Q: A lone serine sits among the lysines and glutamates on one helix of the target, a CdiA-CT RNase A domain-containing protein from Bacillus. The binder is a nanobody.

Target sequence: MKRHVGKTDEELSQRLKKDLKITGSSTFKDRATAEKVASEVLKDPKNIKKVEKWLSDPKSRPTLALRYKGNGDVLGRSIERGSNTAEDVTNAKIVLKKGKDGEYILTGYPIK

Starting nanobody: EVQLVESGGGLVQAGGSLRLSCVASGITHGLLIMAWYRQPPGNERDWVATITPLSTRYADSVKGRFTVSRDNAKNTLYLQMNSLEPEDTATYYCWDLLHQIWGQGTLVTVSS

Predicted complex (target, then binder):
Amino acid sequence: MKRHVGKTDEELSQRLKKDLKITGSSTFKDRATAEKVASEVLKDPKNIKKVEKWLSDPKSRPTLALRYKGNGDVLGRSIERGSNTAEDVTNAKIVLKKGKDGEYILTGYPIK
Amino acid sequence: EVQLVESGGGLVQAGGSLRLSCVASGITHGLLIMAWYRQPPGNERDWVATITPLSTRYADSVKGRFTVSRDNAKNTLYLQMNSLEPEDTATYYCWDLLHQIWGQGTLVTVSS
Repeated sequence: MKRHVGKTDEELSQRLKKDLKITGSSTFKDRATAEKVASEVLKDPKNIKKVEKWLSDPKSRPTLALRYKGNGDVLGRSIERGSNTAEDVTNAKIVLKKGKDGEYILTGYPIK
Repeated sequence: EVQLVESGGGLVQAGGSLRLSCVASGITHGLLIMAWYRQPPGNERDWVATITPLSTRYADSVKGRFTVSRDNAKNTLYLQMNSLEPEDTATYYCWDLLHQIWGQGTLVTVSS
């Protein structure tokens, strides 16, 4: 999640220039916001059921995306490829991954 | 900052029991998804058990003998180990998925 925390609009734009494969670049406004989003996602019983089903299924994909639907509070900023303008964003995704040493948060980022 | 400190390891005879503790400090969002791992001498770290808000999961090698639990008021994760075998000899680590941190470990030695 460091890649998606506390970045300036210029840093978001530079990432789009460096990585031509991504369709957007976004950042949580700070680490406390990112941690709160991850905590709320993992407190939600519906998401926990998804995590448990994903872990118990040996054929499931190596990653699991969990969506955070915000309440309108700004979580951070995002720039889409082809846009010159960063926008405030209020939703997010948290992505978990199965690893050899257990499950972990692969990434998380705010979205529209 | 978040820290995990394991304790309760020691020397025990085969067939005995031991209870490990993992105390979390600096936690702002409570204990959510936590796990125990162990590293036998000269070997890789192996998954032992995972606890979520809804359920627990165990490696086949410890099912029926080990029980993971937690005390949210104390921010403490426990591992009750019964019917210990020499193959359970390892350094035991706790893992916090949300903060992606390990404890320093506590050594368990099971003699025959």

How do they meet?

A: Numbering each chain sequentially, with no antibody scheme, that serine is the target's S39. The binder's CDR1 loop lies against its helix, CDR2 meets the next helix, and CDR3 reaches from S39 to the target strand at E103 to I105. All structures and binding effects here are computed, not measured.

Q: The first candidate is W95D/L97I/H99L. Binder W95 hydrogen-bonds to that strand's backbone and touches target Y104, L97 lies along the strand, and H99 has no steady partner. Is this a predicted gain, a loss, or neutral for binding?

A: A loss, so the start remains the running best. No reliable pose emerges. Trading a large ring for a charge may undermine the strand contact, but the three effects cannot be separated.

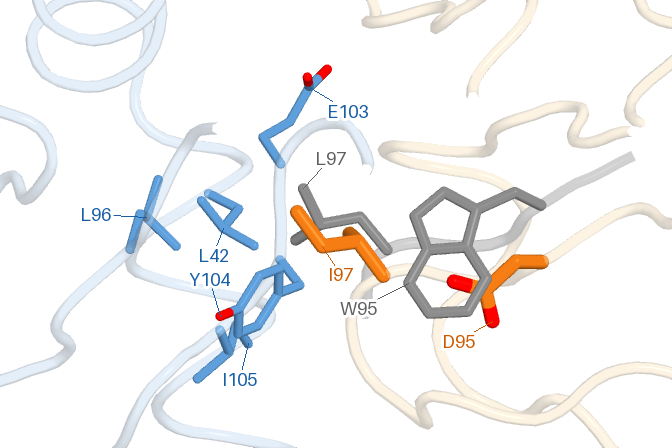
L97I and W95D near target L42, L96 and E103 to I105, with old side chains gray, new ones orange and target residues blue. Throughout, dashed lines are the polar contacts of just the one model drawn; the discussion ignores those that don't recur across predictions.

Q: In L32Y/P53M, the old leucine touches target S39 and K43, and the proline touches target I48. Does predicted binding match, exceed or fall short of the running best?

A: It exceeds it, and both replacements carry forward. Y32 hydrogen-bonds to target S39 and adds L42, while M53 spans target K43, P45 and I48. The larger side chains probably cover the helices better, though neither earns the credit alone.

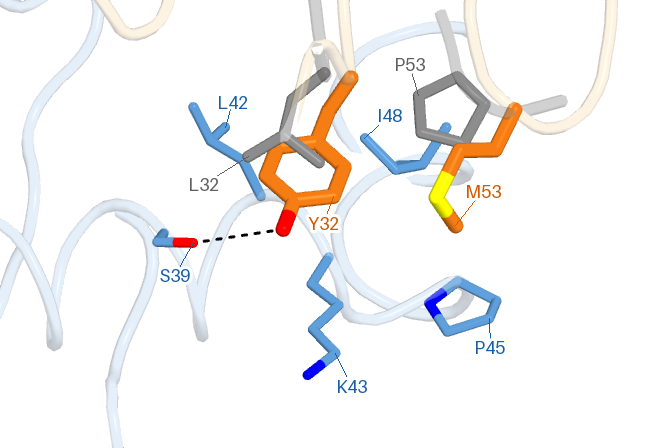
L32Y and P53M beside target S39, L42, K43, P45 and I48.

Q: Y32F/I33W/Q100L alters that tyrosine, an isoleucine against target I48, and a glutamine bonded to the backbone of target I105. What is the predicted verdict: help, hindrance or neither?

A: A hindrance. The nanobody docks differently: F32 has no steady contact, W33 meets target L42, L96 and E103 to I105, and L100 meets target E35, K36 and S39. The bulky tryptophan may not fit the earlier arrangement.

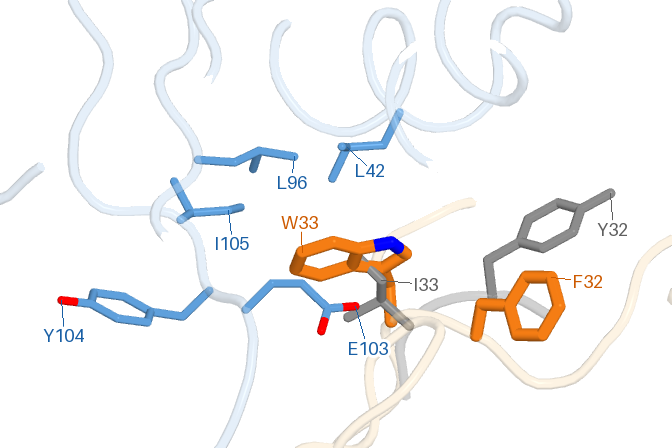
I33W and Y32F near target L42, L96 and E103 to I105, with the old binder laid onto the new pose.

Q: Binder R57 rests on target L55, and L97 on target L42 and E103 to I105. Could R57M/L97K weaken the interaction?

A: Yes, it is predicted to weaken it greatly, leaving no dependable pose. Putting lysine's charge in largely nonpolar surroundings is a plausible cause, though R57M may contribute.

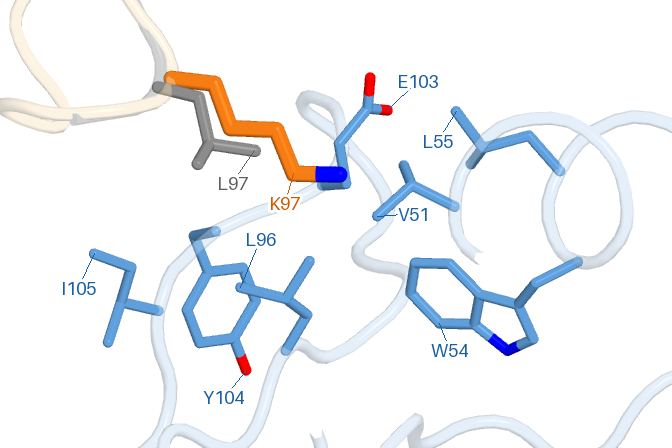
L97K laid onto the earlier pose, near target V51, W54, L55 and E103 to I105.

Q: Q100R alone replaces the glutamine bonded to the backbone of target I105. Gain, loss or no change?

A: A large predicted loss. R100 leans on target Y104 without that bond. Binder E44 also loses its salt bridge to target K100, and M53 leaves target P45, suggesting a disturbance well beyond CDR3.

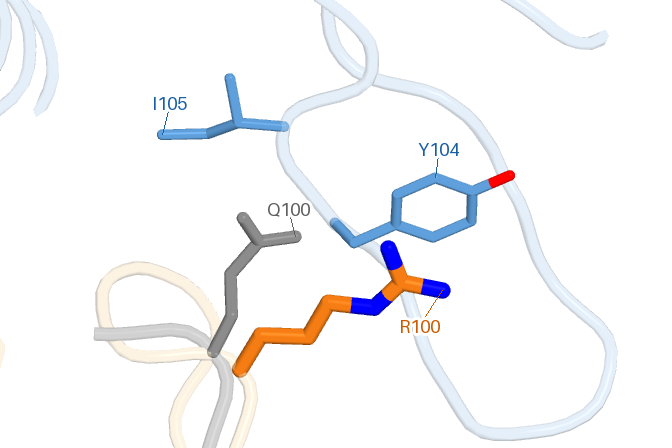
Q100R beside target Y104 and I105.

Q: Binder L54 sits against target I48 and K49. What does L54I do to complex formation?

A: It is predicted to be strongly disfavoured. I54 keeps both partners and adds target E52, but binder I33, T52 and M53 lose packing against target I48, E52 and K43, respectively. Branching nearer the backbone may displace its neighbours in this pose.

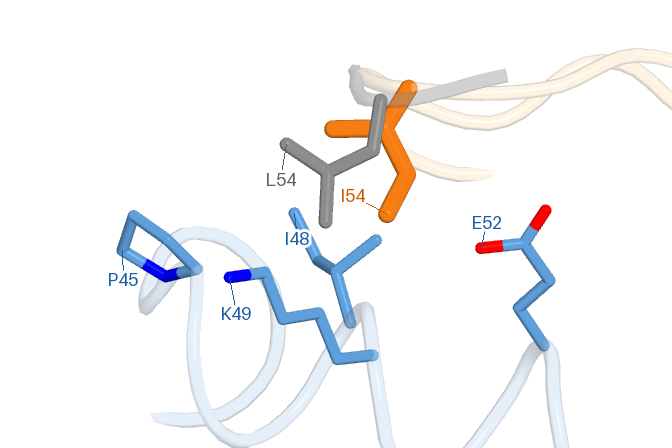
L54I among target P45, I48, K49 and E52.

Q: Binder I33 touches target I48, M53 spans target K43, P45 and I48, and S55 hydrogen-bonds to target E52. How would you label I33T/M53F/S55A: gain, loss or neutral?

A: A large predicted loss, with no settled pose. Alanine cannot make serine's side-chain bond, threonine is more polar than isoleucine, and phenylalanine is less pliable than methionine. Any of these could matter.

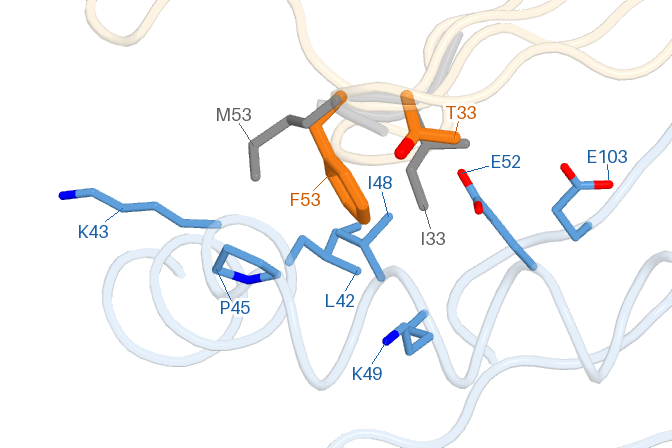
M53F and I33T laid onto the earlier pose, near target K43, P45, I48 and E52.

Q: Binder T52 touches target I48 and hydrogen-bonds to E52. Does T52S retain the running best's binding, exceed it or fall short?

A: It is predicted to fall far short, and its placement is uncertain. Serine keeps the hydroxyl, so threonine's methyl group probably supplies packing or holds that hydroxyl in position.

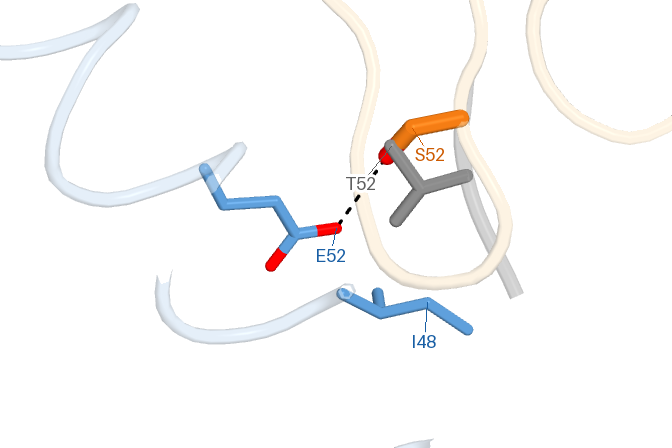
T52S beside target I48 and E52.

Q: Y32F/L54I/L97G changes the tyrosine bonded to target S39, the leucine on target I48 and K49, and the leucine on target L42 and the strand. A help, a hindrance or neither?

A: A predicted help, and all three enter the running best. The pose shifts. F32 lies against target S39, L42 and K43, I54 moves to target V51, E52 and L55, and G97 only grazes target I105. Binder Y37 and T50 now hydrogen-bond to target D101, which W47 also touches, while T52 and S55 bond to target E103. Since L54I alone fares badly, removing bulk at binder position 97 may permit a seating that suits isoleucine, but no candidate isolates that effect.

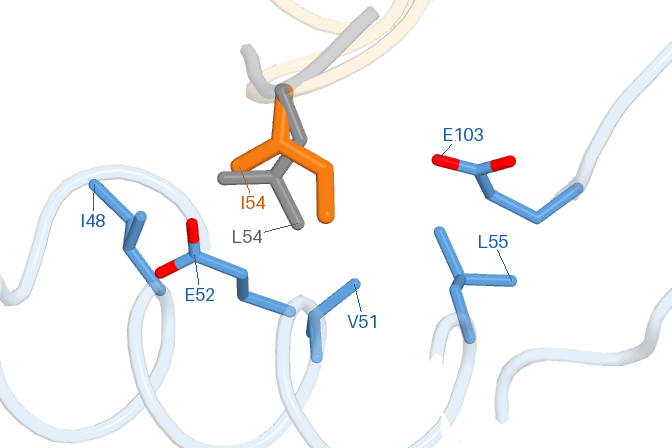
L54I near target I48, V51, E52, L55 and E103, with the old binder laid onto the new pose.

Q: F32Y restores the hydroxyl on the ring facing target S39, L42 and K43. Could that weaken the interaction?

A: Yes, modelled binding drops sharply. Y32 touches target L42 and K43 but does not recover the bond to S39, and binder L98 loses target I105. The shifted pose apparently has no good place for the hydroxyl.

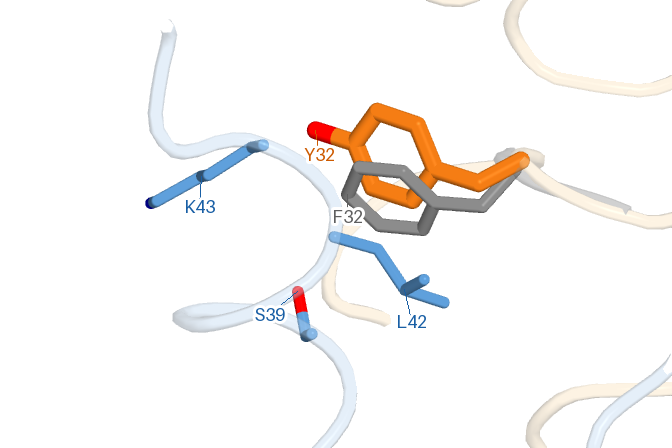
F32Y beside target S39, L42 and K43.

Q: Binder T52 now rests against target E103 and hydrogen-bonds to it. Gain, loss or no change from T52H?

A: A large computed loss, without a trustworthy pose. Histidine's ring is probably too big to reproduce threonine's short-range bond.

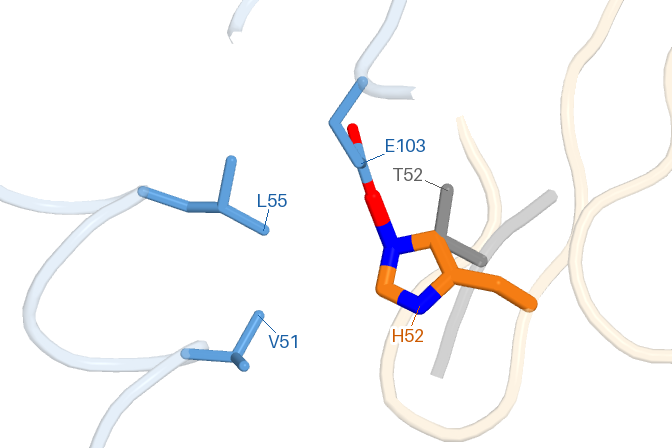
T52H near target V51, L55 and E103.

Q: T52N/I54T/R57Y replaces that threonine, the isoleucine on target V51, E52 and L55, and an arginine just brushing target G102. What is the prediction for complex formation?

A: It is strongly disfavoured, and no clear docking emerges. Asparagine may misplace the bond to target E103, while threonine offers the helix less nonpolar surface than isoleucine.

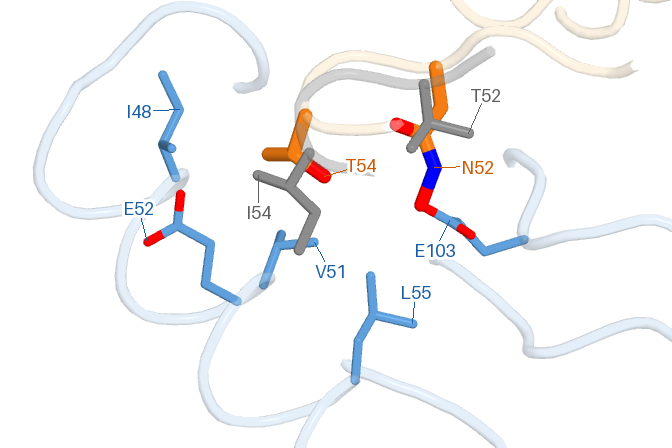
I54T and T52N near target I48, V51, E52, L55 and E103.

Q: In the current pose, binder Q100 only skims target M1 and I105. Is Q100R a gain, a loss or neutral here?

A: A large predicted loss again. R100 bonds to the backbone of target I105, and binder I33 also reaches that residue, but L98 leaves target S39 and H99 loses its backbone bond to target R31. The new contacts seem not to repay loosening CDR3 from the helix.

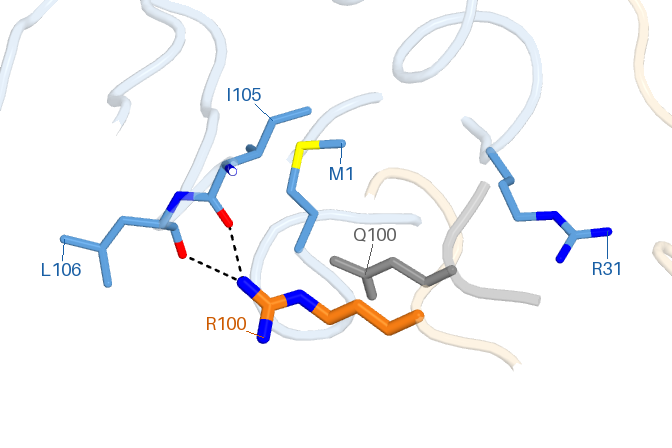
Q100R near target M1, R31, I105 and L106.

Q: Binder F32 meets target S39, L42 and K43, S55 bonds to target E103, and L98 nestles among target E35, A38, S39 and I105. Does F32Y/S55T/L98W match, exceed or trail the running best?

A: It trails far behind in predicted binding, with no convincing pose. F32Y is already costly alone, and tryptophan may overfill the space between helix and strand. The effect of S55T is unresolved.

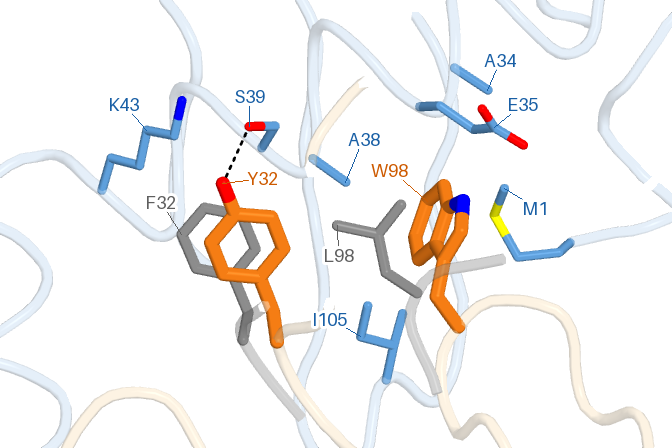
L98W and F32Y near target E35, A38, S39, K43 and I105.

Q: Binder H29 touches target S39. What is your verdict on H29D: help, hindrance or neither?

A: A predicted help, making it the running best. D29 forms salt bridges with target K36 and K43 and hydrogen-bonds to S39, while binder I33 picks up target L42. The lysines flank the serine on successive helical turns, and their attraction likely outweighs repulsion from nearby target E40.

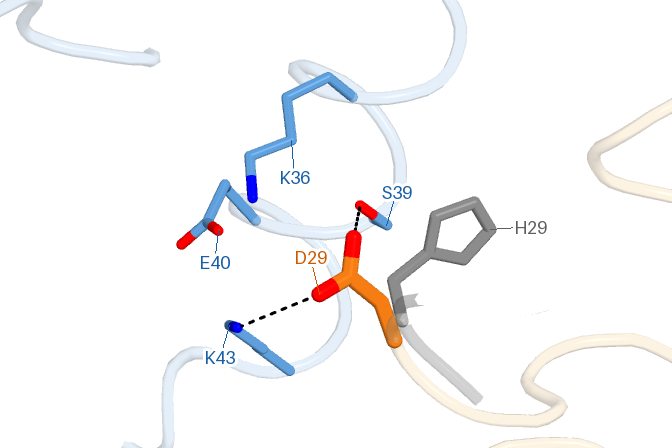
H29D beside target K36, S39, E40 and K43.

Q: L98F replaces the leucine among target E35, A38, S39 and I105. Could it weaken binding?

A: Yes, considerably, by the prediction. F98 keeps the same partners, but binder D29 loses its hydrogen bond to target S39, and I33 leaves target L42. The larger ring may lever CDR1 out of position.

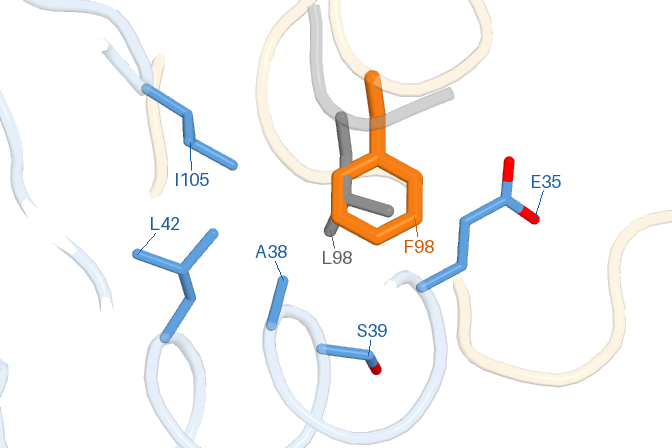
L98F among target E35, A38, S39, L42 and I105.

Q: Binder T52 bonds to target E103, I54 covers target V51, E52 and L55, and R57 touches target G102. Gain, loss or no change from T52K/I54L/R57N?

A: A large predicted loss, and the pose is unresolved. Lysine could in principle pair with the glutamate, but may be too long for this spot. The other replacements could share the blame.

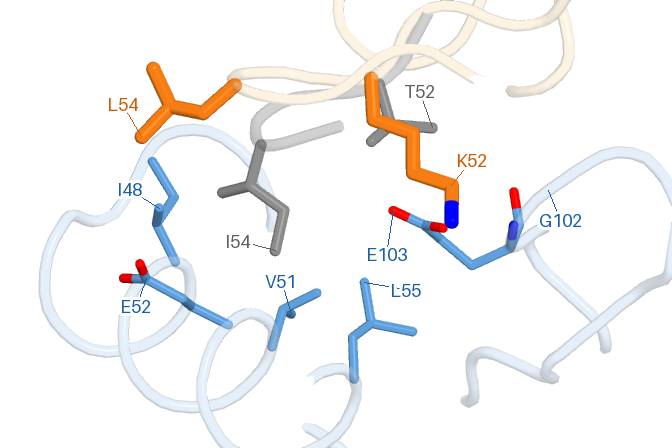
I54L and T52K laid onto the earlier pose, near target V51, E52, L55 and E103.

Q: D29L/I33V/H99D changes the aspartate bridging target K36 and K43, the isoleucine on target L42, and a histidine that touches target E35 and bonds through its backbone to R31. How should complex formation respond?

A: It is predicted to be strongly disfavoured, with no reliable placement. Leucine cannot form the salt bridges, and the new aspartate may repel target E35, though neither effect is isolated.

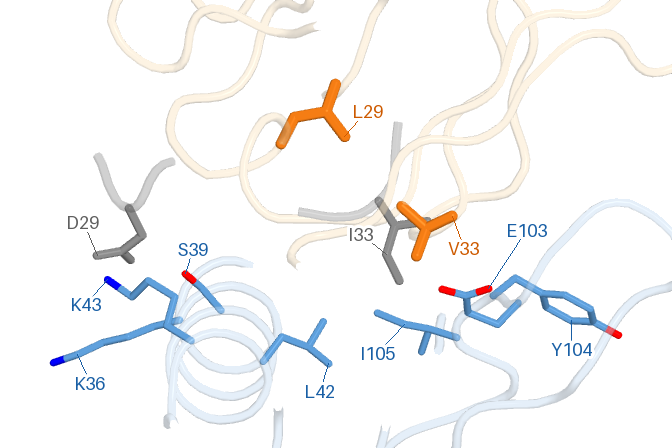
I33V and D29L near target K36, S39, L42, K43 and E103 to I105.

Q: Which design is best overall?

A: The one carrying H29D/L32F/P53M/L54I/L97G relative to the start. Its predicted binding is far better than the starting nanobody's, and its interface is modelled with confidence.

Final sequence: EVQLVESGGGLVQAGGSLRLSCVASGITDGLFIMAWYRQPPGNERDWVATITMISTRYADSVKGRFTVSRDNAKNTLYLQMNSLEPEDTATYYCWDGLHQIWGQGTLVTVSS

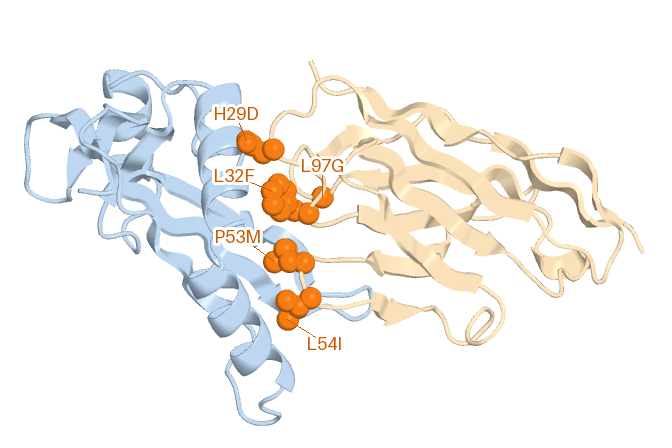
The whole final complex, with the target pale blue, the binder pale orange and side chains that differ from the start as orange spheres.

Q: What does this target want from a binder?

A: Along the target's S39 helix, the predictions favour aspartate at binder position 29 between the two lysines, phenylalanine at 32 against target L42 and K43, and leucine at 98 between helix and strand. Binder I33, M53 and I54 supply nonpolar cover for target L42, V51 and L55. Small hydroxyl side chains at binder positions 52 and 55 bond to target E103, while Y37, W47 and T50 hold target D101. Glycine at binder position 97 belongs with F32 and I54 as a set.

The predictions disfavour aromatic bulk at binder position 98, arginine at 100, tyrosine at 32 in the final pose, and every candidate that replaces T52, even with serine. Preferences at binder positions 32 and 54 appear to depend on the pose, so a replacement there needs judging afresh whenever the nanobody shifts.